# Reading a nanobody interface on a YfiR/HmsC family protein

A proline set between two lysines is the landmark of this site. It lies on a strand of the target, a YfiR/HmsC family protein from Flavobacteriaceae, and neighbouring helices supply much of the remaining surface. The binder is a nanobody of 112 residues.

Target sequence, possibly a single domain of the protein: MPENIQAALLPKVLKFNSELSEKVKIKMLIVYDNNSLNTKDKFFKELKGVMEIKAIRSIELDETISGYDLVYFMPGLADLAIICKSQKILSVTGISQYVEEGKISLGFGIQNNKPKIFVNLTSLDEEGQSFSSDILRIAKIFN

Starting nanobody: EVQLVESGGGLVQAGGSLRLSCVASGITIENDMLAWYRQPPGNERDWVATILDEKTIYADSVKGRFTVSRDNAKNTLYLQMNSLEPEDTATYYCWDFDYDIWGQGTLVTVSS

Here is the predicted structure of the unmutated complex.
């Protein structure tokens, strides 16, 4: 899914999250490496003014991510998302397979040449996240 | 019954303008993500423009020439198409992300 579409959809999807739907200022961390630098810069630009964002290189990611409401993992970095489960923070990706595999809870993808939202319920529970059942209308669900 | 109905297509000369409409019934589109797609003859359906709340996003091929808008009181999505080129010839479809439904399409033919 193009970064500008992901940036437009993300606030809409977060309205289904019980804890995040009422927050005035949502804080997002983007985790990237050298292979995703250009894509990270594009996504960061599209998100500016939508929420408070920071980007960090994968090698600089420490054991805590306190103060962030969600973490977006660029392609190839899904194994780092285990920190979201230990820290009870929402994990997000643009790679739907990571959601199917249960490594990441929320994903943006393309299905039938159109945008699609992907959710793993087990991963959400492990991250301490609660979404309204209304998300079932727009998301493909994995367990 | 939930449906989307496009209208406003037709024959237009290059450099001309058209406004397409997509009227929704059975749903309220005010909070939905809505998009225009087009299918050129013999080709696949391509994304044109998206609107969600006040945010509008365009394919590079139409940026600066096309404008997507919404009238919530009329439950209608619009596509204003200016500076039309023969390459804009296609069947234009509206799509509602929230309900995953398409309209039937409206044909736009741009002659040189």

All structures and outcomes here are computed by a prediction model, and real binding may differ. Residues are numbered sequentially along each chain, without an antibody numbering scheme.

The landmark is the target's Pro115, flanked by Lys114 and Lys116. One nearby helix carries Asn4, Ile5, Ala8, Leu9 and Lys12, and another carries Arg137 and Ile138. Each candidate makes one mutation in the reference, the highest-ranked design up to that point, and is compared with it. The starting nanobody is the first reference.

## Asp100Glu

Asp100Glu, in CDR3, ranks lower than the reference. The aspartate forms a salt bridge with the target's Lys114, whereas the glutamate pairs with Lys116. The charge is unchanged, but an extra methylene group lengthens its reach. The inference is that the shorter acid, paired with Lys114, suits this loop better.

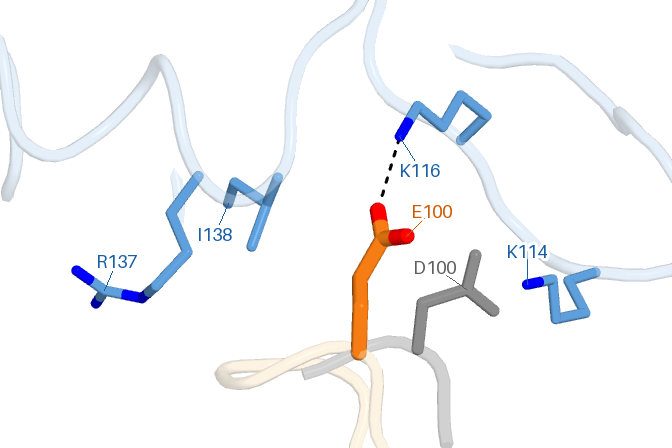
Asp100Glu near the target's Lys114, Lys116, Arg137 and Ile138, with the old side chain in gray, the new in orange and target residues in blue. Throughout, dashed lines are the polar contacts of just the one model drawn; a bond that most other predictions lack is treated as absent in the text.

## Phe97Gln

With Phe97Gln, also in CDR3, the candidate ranks far lower. The phenylalanine rests against a hydrophobic patch formed by the target's Leu9, Pro115, Ile117 and Ile138. With glutamine, the model cannot place the nanobody reliably. A flexible polar amide is probably a poor substitute for a ring that covers these nonpolar side chains.

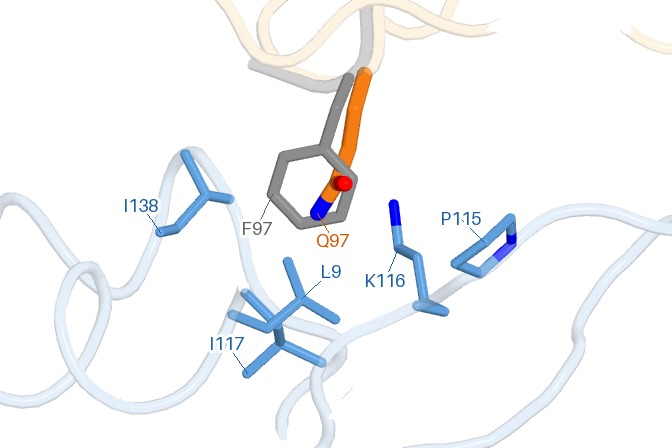
Phe97Gln beside the target's Leu9, Pro115, Lys116, Ile117 and Ile138.

## Phe97Ala

Phe97Ala also ranks far lower, and the arrangement of the complex is again uncertain. Alanine is nonpolar, but its methyl group cannot span the distance from the target's Leu9 to Ile138 as the ring does. This suggests that the position needs bulk as well as hydrophobicity.

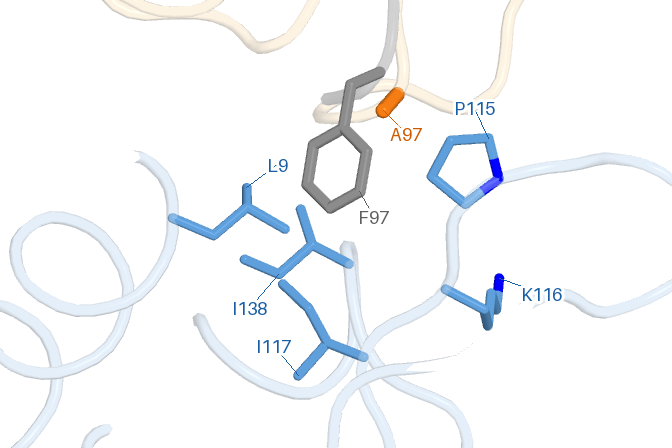
Phe97Ala with target residues Leu9, Pro115, Lys116, Ile117 and Ile138.

## Asn31Trp

The CDR1 mutation Asn31Trp leaves the ranking essentially unchanged. Asparagine and tryptophan both make a backbone hydrogen bond with the target's Lys12, and the large indole adds no contact. A main-chain interaction can survive a change of side chain, which may explain the tolerance. The reference keeps Asn31.

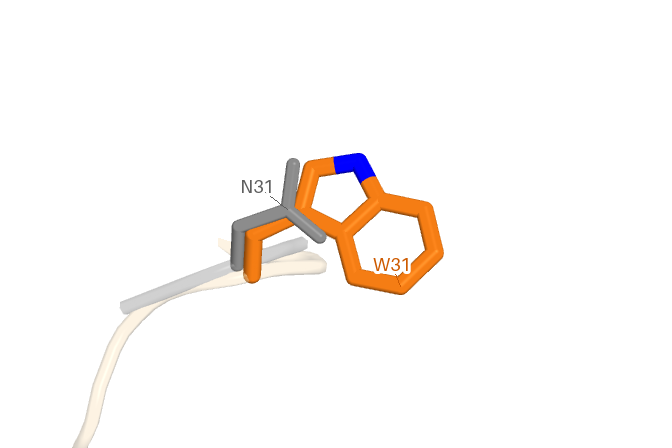
Asn31Trp, with no target residue near enough to be drawn.

## Leu52Glu

Making Leu52Glu in CDR2 gives a candidate that ranks far lower. The leucine lies against Ala8 and Lys12 on the target's helix, while the glutamate version has no dependable predicted arrangement. An acid near a lysine can look attractive, but lysine also has a long hydrocarbon stem. Covering that stem and the alanine with a carboxylate would probably cost more in lost hydration than the charge repays.

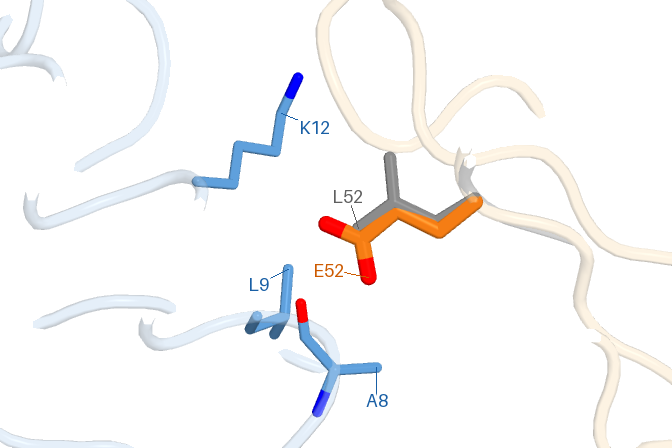
Leu52Glu laid onto the reference pose, beside the target's Ala8, Leu9 and Lys12.

## Leu52Pro

Leu52Pro ranks far lower as well. Proline keeps the leucine's contact with the target's Ala8 but loses Lys12. The binder's Met33 now meets Ala8 and Lys12, and both Met33 and Phe97 lose touch with the target's Pro115. The short, rigid residue seems to alter how the nanobody sits, at the expense of its contact with the strand.

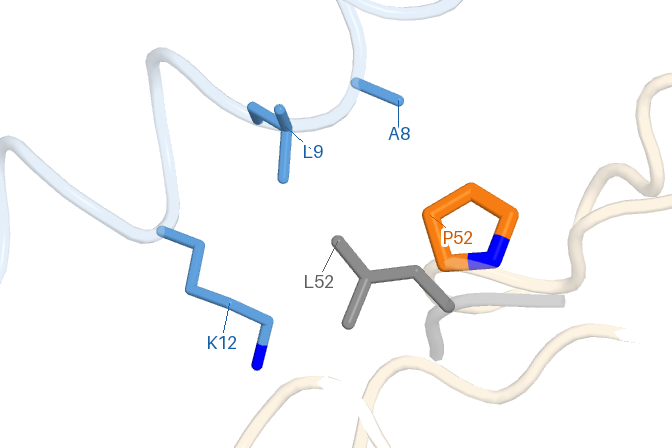
Leu52Pro next to Ala8, Leu9 and Lys12 of the target.

## Asp100Asn

The Asp100Asn candidate ranks far lower. Asparagine is close to aspartate in size but is neutral, so it cannot form the salt bridge to the target's Lys114, and the predicted complex becomes unreliable. Read alongside the glutamate result, this suggests that negative charge matters most here, with length a secondary requirement.

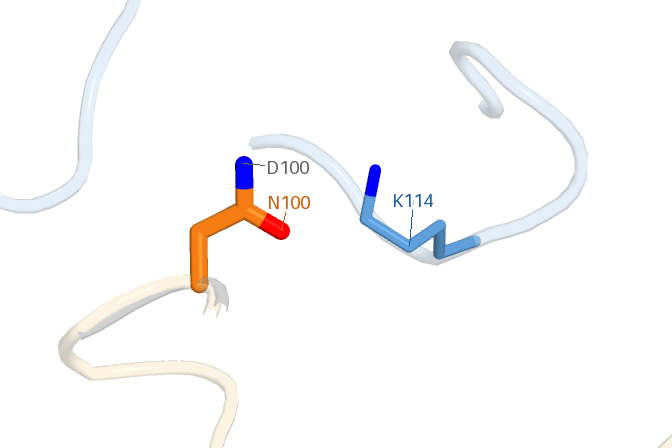
Asp100Asn superimposed on the reference pose, near the target's Lys114.

## Asp98Gln

Asp98Gln, in CDR3, ranks about level with the reference. The aspartate has a salt bridge to the target's Lys12 and a backbone hydrogen bond with Arg137. Glutamine loses both and only grazes Arg137 and Ile138, while the binder's Asn31 loses its bond to Lys12.

Elsewhere, the binder's Asp53 takes up a salt bridge with Lys12, Tyr37 meets the target's Asn113, and Leu52 reaches Leu9. These gains plausibly offset the losses. The mutation is not carried forward.

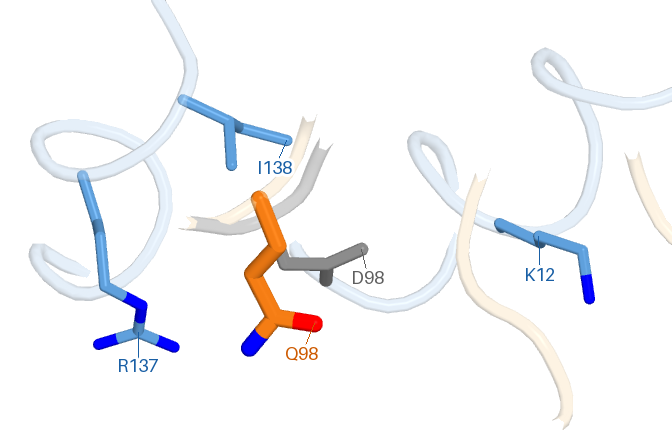
Asp98Gln among the target's Lys12, Arg137 and Ile138.

## Ile57Ala

Ile57Ala, in CDR2, ranks higher and becomes the new reference. Isoleucine touches the target's Asn4 and Ile5, whereas alanine touches Pro2 and Ile5. Its neighbours gain contacts too: the binder's Thr50 meets Ile5, Leu52 extends to Leu9, and Thr56 makes a backbone hydrogen bond with Asn4.

A likely reading is that the branched isoleucine holds CDR2 away from the start of the helix, and a smaller residue lets the loop settle closer. Subsequent candidates carry Ala57.

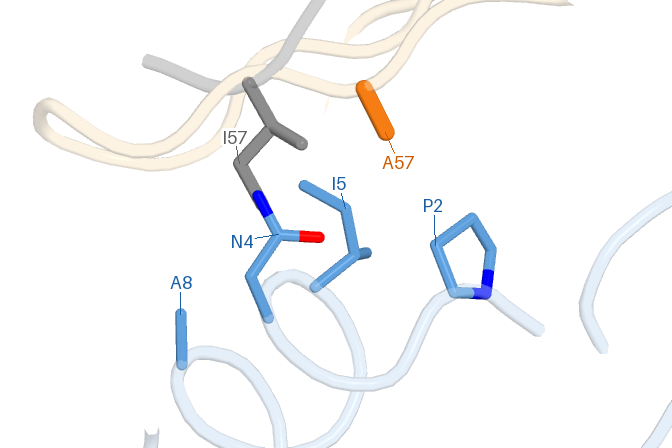
Ile57Ala alongside the target's Pro2, Asn4, Ile5 and Ala8.

## Asn31Asp

Asn31Asp makes no appreciable difference to the ranking. The backbone hydrogen bond with the target's Lys12 persists, and the new carboxylate forms no salt bridge with it. As with tryptophan, the side chain appears to contribute little, and Asn31 stays.

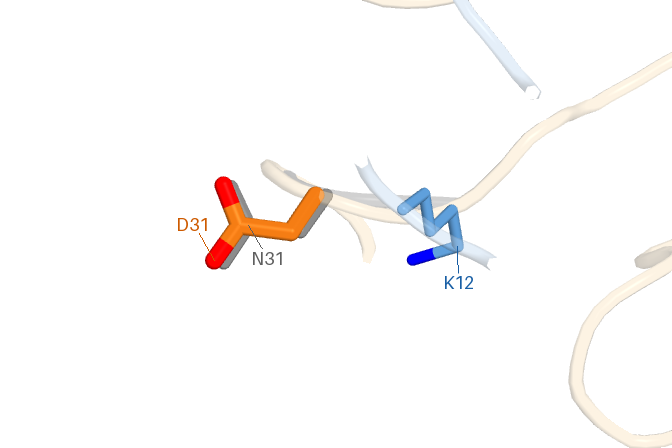
Asn31Asp near the target's Lys12.

## Trp95Phe

A candidate carrying Trp95Phe, at the base of CDR3, ranks far lower. The tryptophan lies against the target's Lys114 and Pro115, but with phenylalanine the model settles on no trustworthy complex. The broad indole may be needed to cover both the lysine's stem and the proline ring, so even another aromatic residue can fall short.

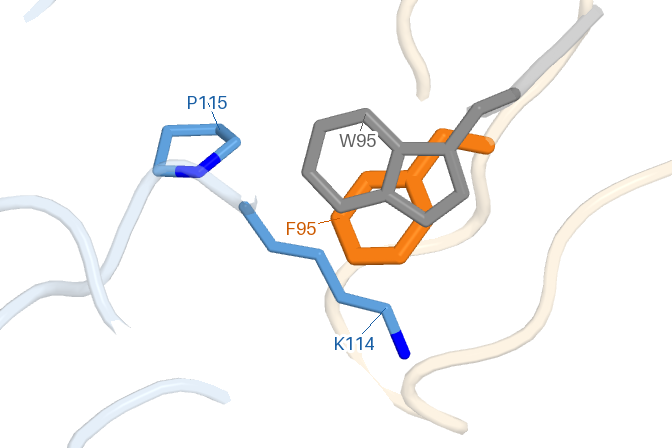
Trp95Phe beside Lys114 and Pro115 of the target.

## Phe97Tyr

Phe97Tyr ranks far lower than the reference. Tyrosine retains contact with the target's Pro115, Ile117 and Ile138, adds Lys116, and hydrogen-bonds to the backbone of both isoleucines, but it loses Leu9. The contacts alone do not explain so large a drop. Possibly, accommodating the hydroxyl draws the ring out of its preferred hydrophobic seat.

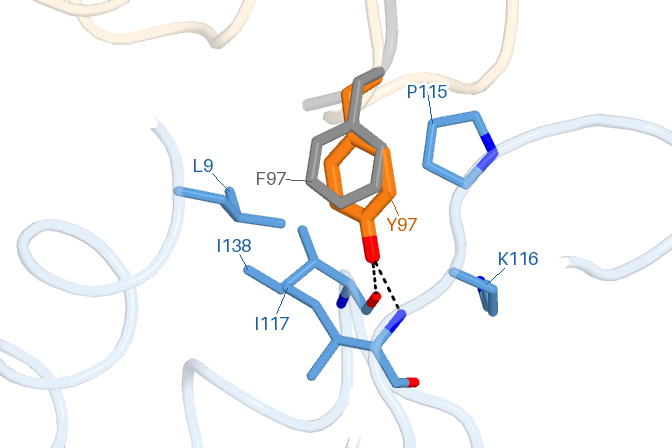
Phe97Tyr shown with the target's Leu9, Pro115, Lys116, Ile117 and Ile138.

## Phe97Gly

Phe97Gly, too, ranks far lower. Without a side chain, the position has no consistent contact with the hydrophobic patch. The binder's Asp98 loses its links to the target's Lys12 and Arg137, and Asn31 loses its bond to Lys12. New contacts, from the binder's Leu52 to Ile5 and from Asp53 to Lys12, evidently do not compensate. The phenyl ring may therefore both fill the patch and steady the loop around it.

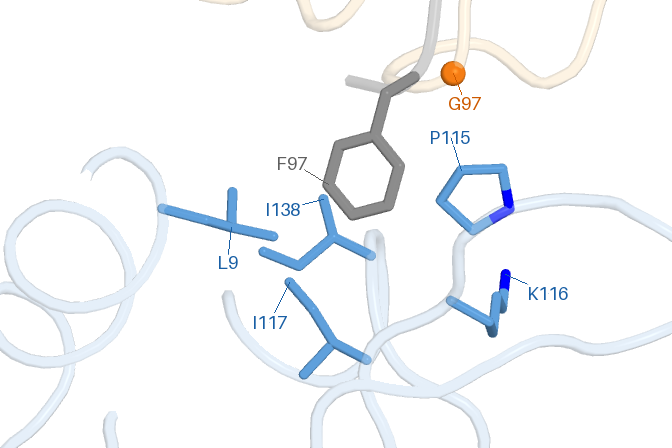
Phe97Gly facing target residues Leu9, Pro115, Lys116, Ile117 and Ile138.

## Met33Ile

In CDR1, Met33Ile ranks far lower. Methionine reaches between the target's Leu9 and Pro115, linking helix and strand, while isoleucine leaves the nanobody's placement in doubt. Both are hydrophobic, so shape is the likelier cause: isoleucine branches close to the backbone and lacks methionine's slender, flexible reach.

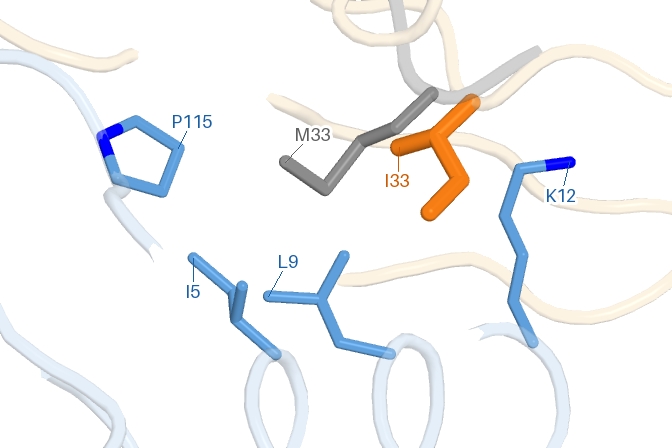
Met33Ile near the target's Ile5, Leu9, Lys12 and Pro115.

## Asp98Asn

The Asp98Asn candidate ranks higher and takes over as the reference. Asparagine gives up the salt bridge to the target's Lys12 but keeps the backbone hydrogen bond with Arg137. The binder's Asp53 pairs with Lys12 instead, while Asn31 loses its bond to that lysine and Met33 loses contact with Leu9.

Glutamine produces the same handover to Asp53 but drops the Arg137 bond, which may be why it merely breaks even. That comparison is tentative, because the glutamine candidate lacks Ala57.

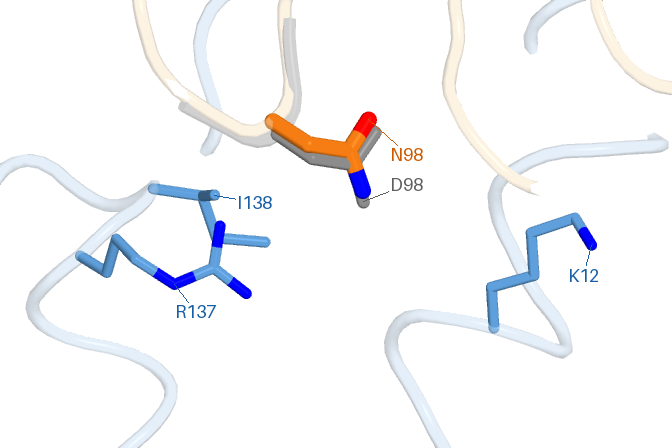
Asp98Asn with the target's Lys12, Arg137 and Ile138.

## Leu52Met

Leu52Met ranks far lower than the updated reference. Methionine touches the same target residues as leucine: Ala8, Leu9 and Lys12. The binder's Met33 also gains contact with Ile5, and its Lys55 with Ala8, so the contacts offer no clear explanation. Leucine's compact, branched shape may simply fit the helix best, which would agree with the glutamate and proline results.

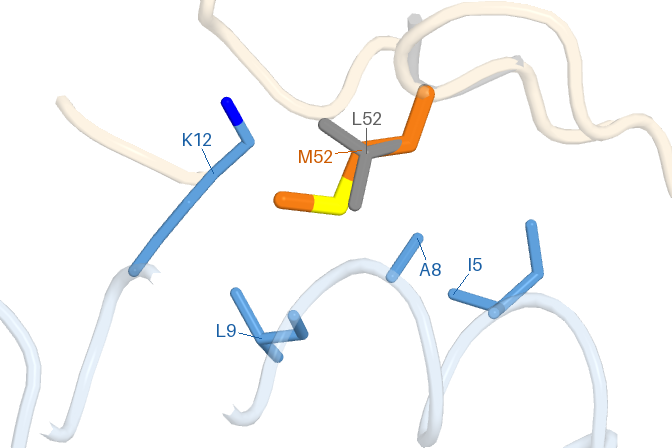
Leu52Met against the target's Ile5, Ala8, Leu9 and Lys12.

## The resulting design

The best design overall combines Ile57Ala and Asp98Asn. It ranks far higher than the starting nanobody, and its interface is predicted with confidence.

Final nanobody: EVQLVESGGGLVQAGGSLRLSCVASGITIENDMLAWYRQPPGNERDWVATILDEKTAYADSVKGRFTVSRDNAKNTLYLQMNSLEPEDTATYYCWDFNYDIWGQGTLVTVSS

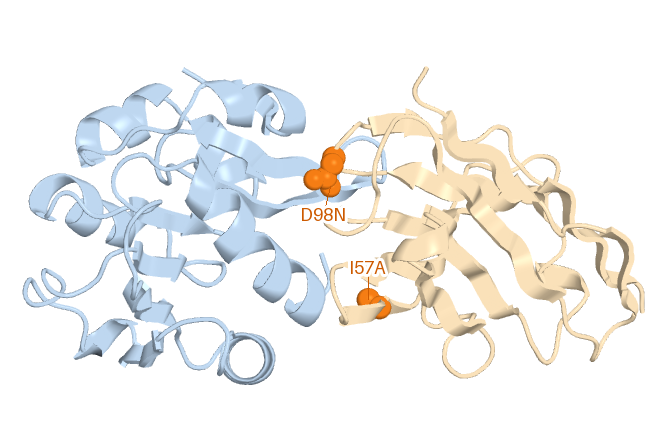
The whole final complex, with the target in pale blue, the binder in pale orange and the side chains that differ from the start as orange spheres.

## What this target wants from a binder

The predictions favor a closely fitted hydrophobic core around the target's Pro115. The binder's Phe97 covers Leu9, Pro115 and Ile138, Trp95 lies against Lys114 and Pro115, and Met33 adjoins the proline. Along the helix, Leu52 covers Ala8, Leu9 and Lys12. These positions appear to need a plain phenyl ring, a broad indole, a flexible unbranched chain and a compact branched one, respectively. Every replacement tried at them ranks far lower, including the conservative ones.

Around that core, the predictions favor a short acid at binder position 100 for the target's Lys114, a small residue at 57 near Pro2 and Ile5, and a short neutral amide at 98 beside Arg137, with Asp53 serving Lys12. Position 31 tolerates very different side chains.

Other modelled contacts are untested by mutation. The binder's Lys55 pairs with the target's Glu46, and its framework residues Tyr37 and Arg45 meet Asn113, while Trp47 meets Pro2 and Trp102 meets Lys114.

For predicted binding, avoid shrinking, reshaping or adding polarity to the core, neutralizing or lengthening Asp100, and crowding the start of the target's helix with a bulky residue at binder position 57.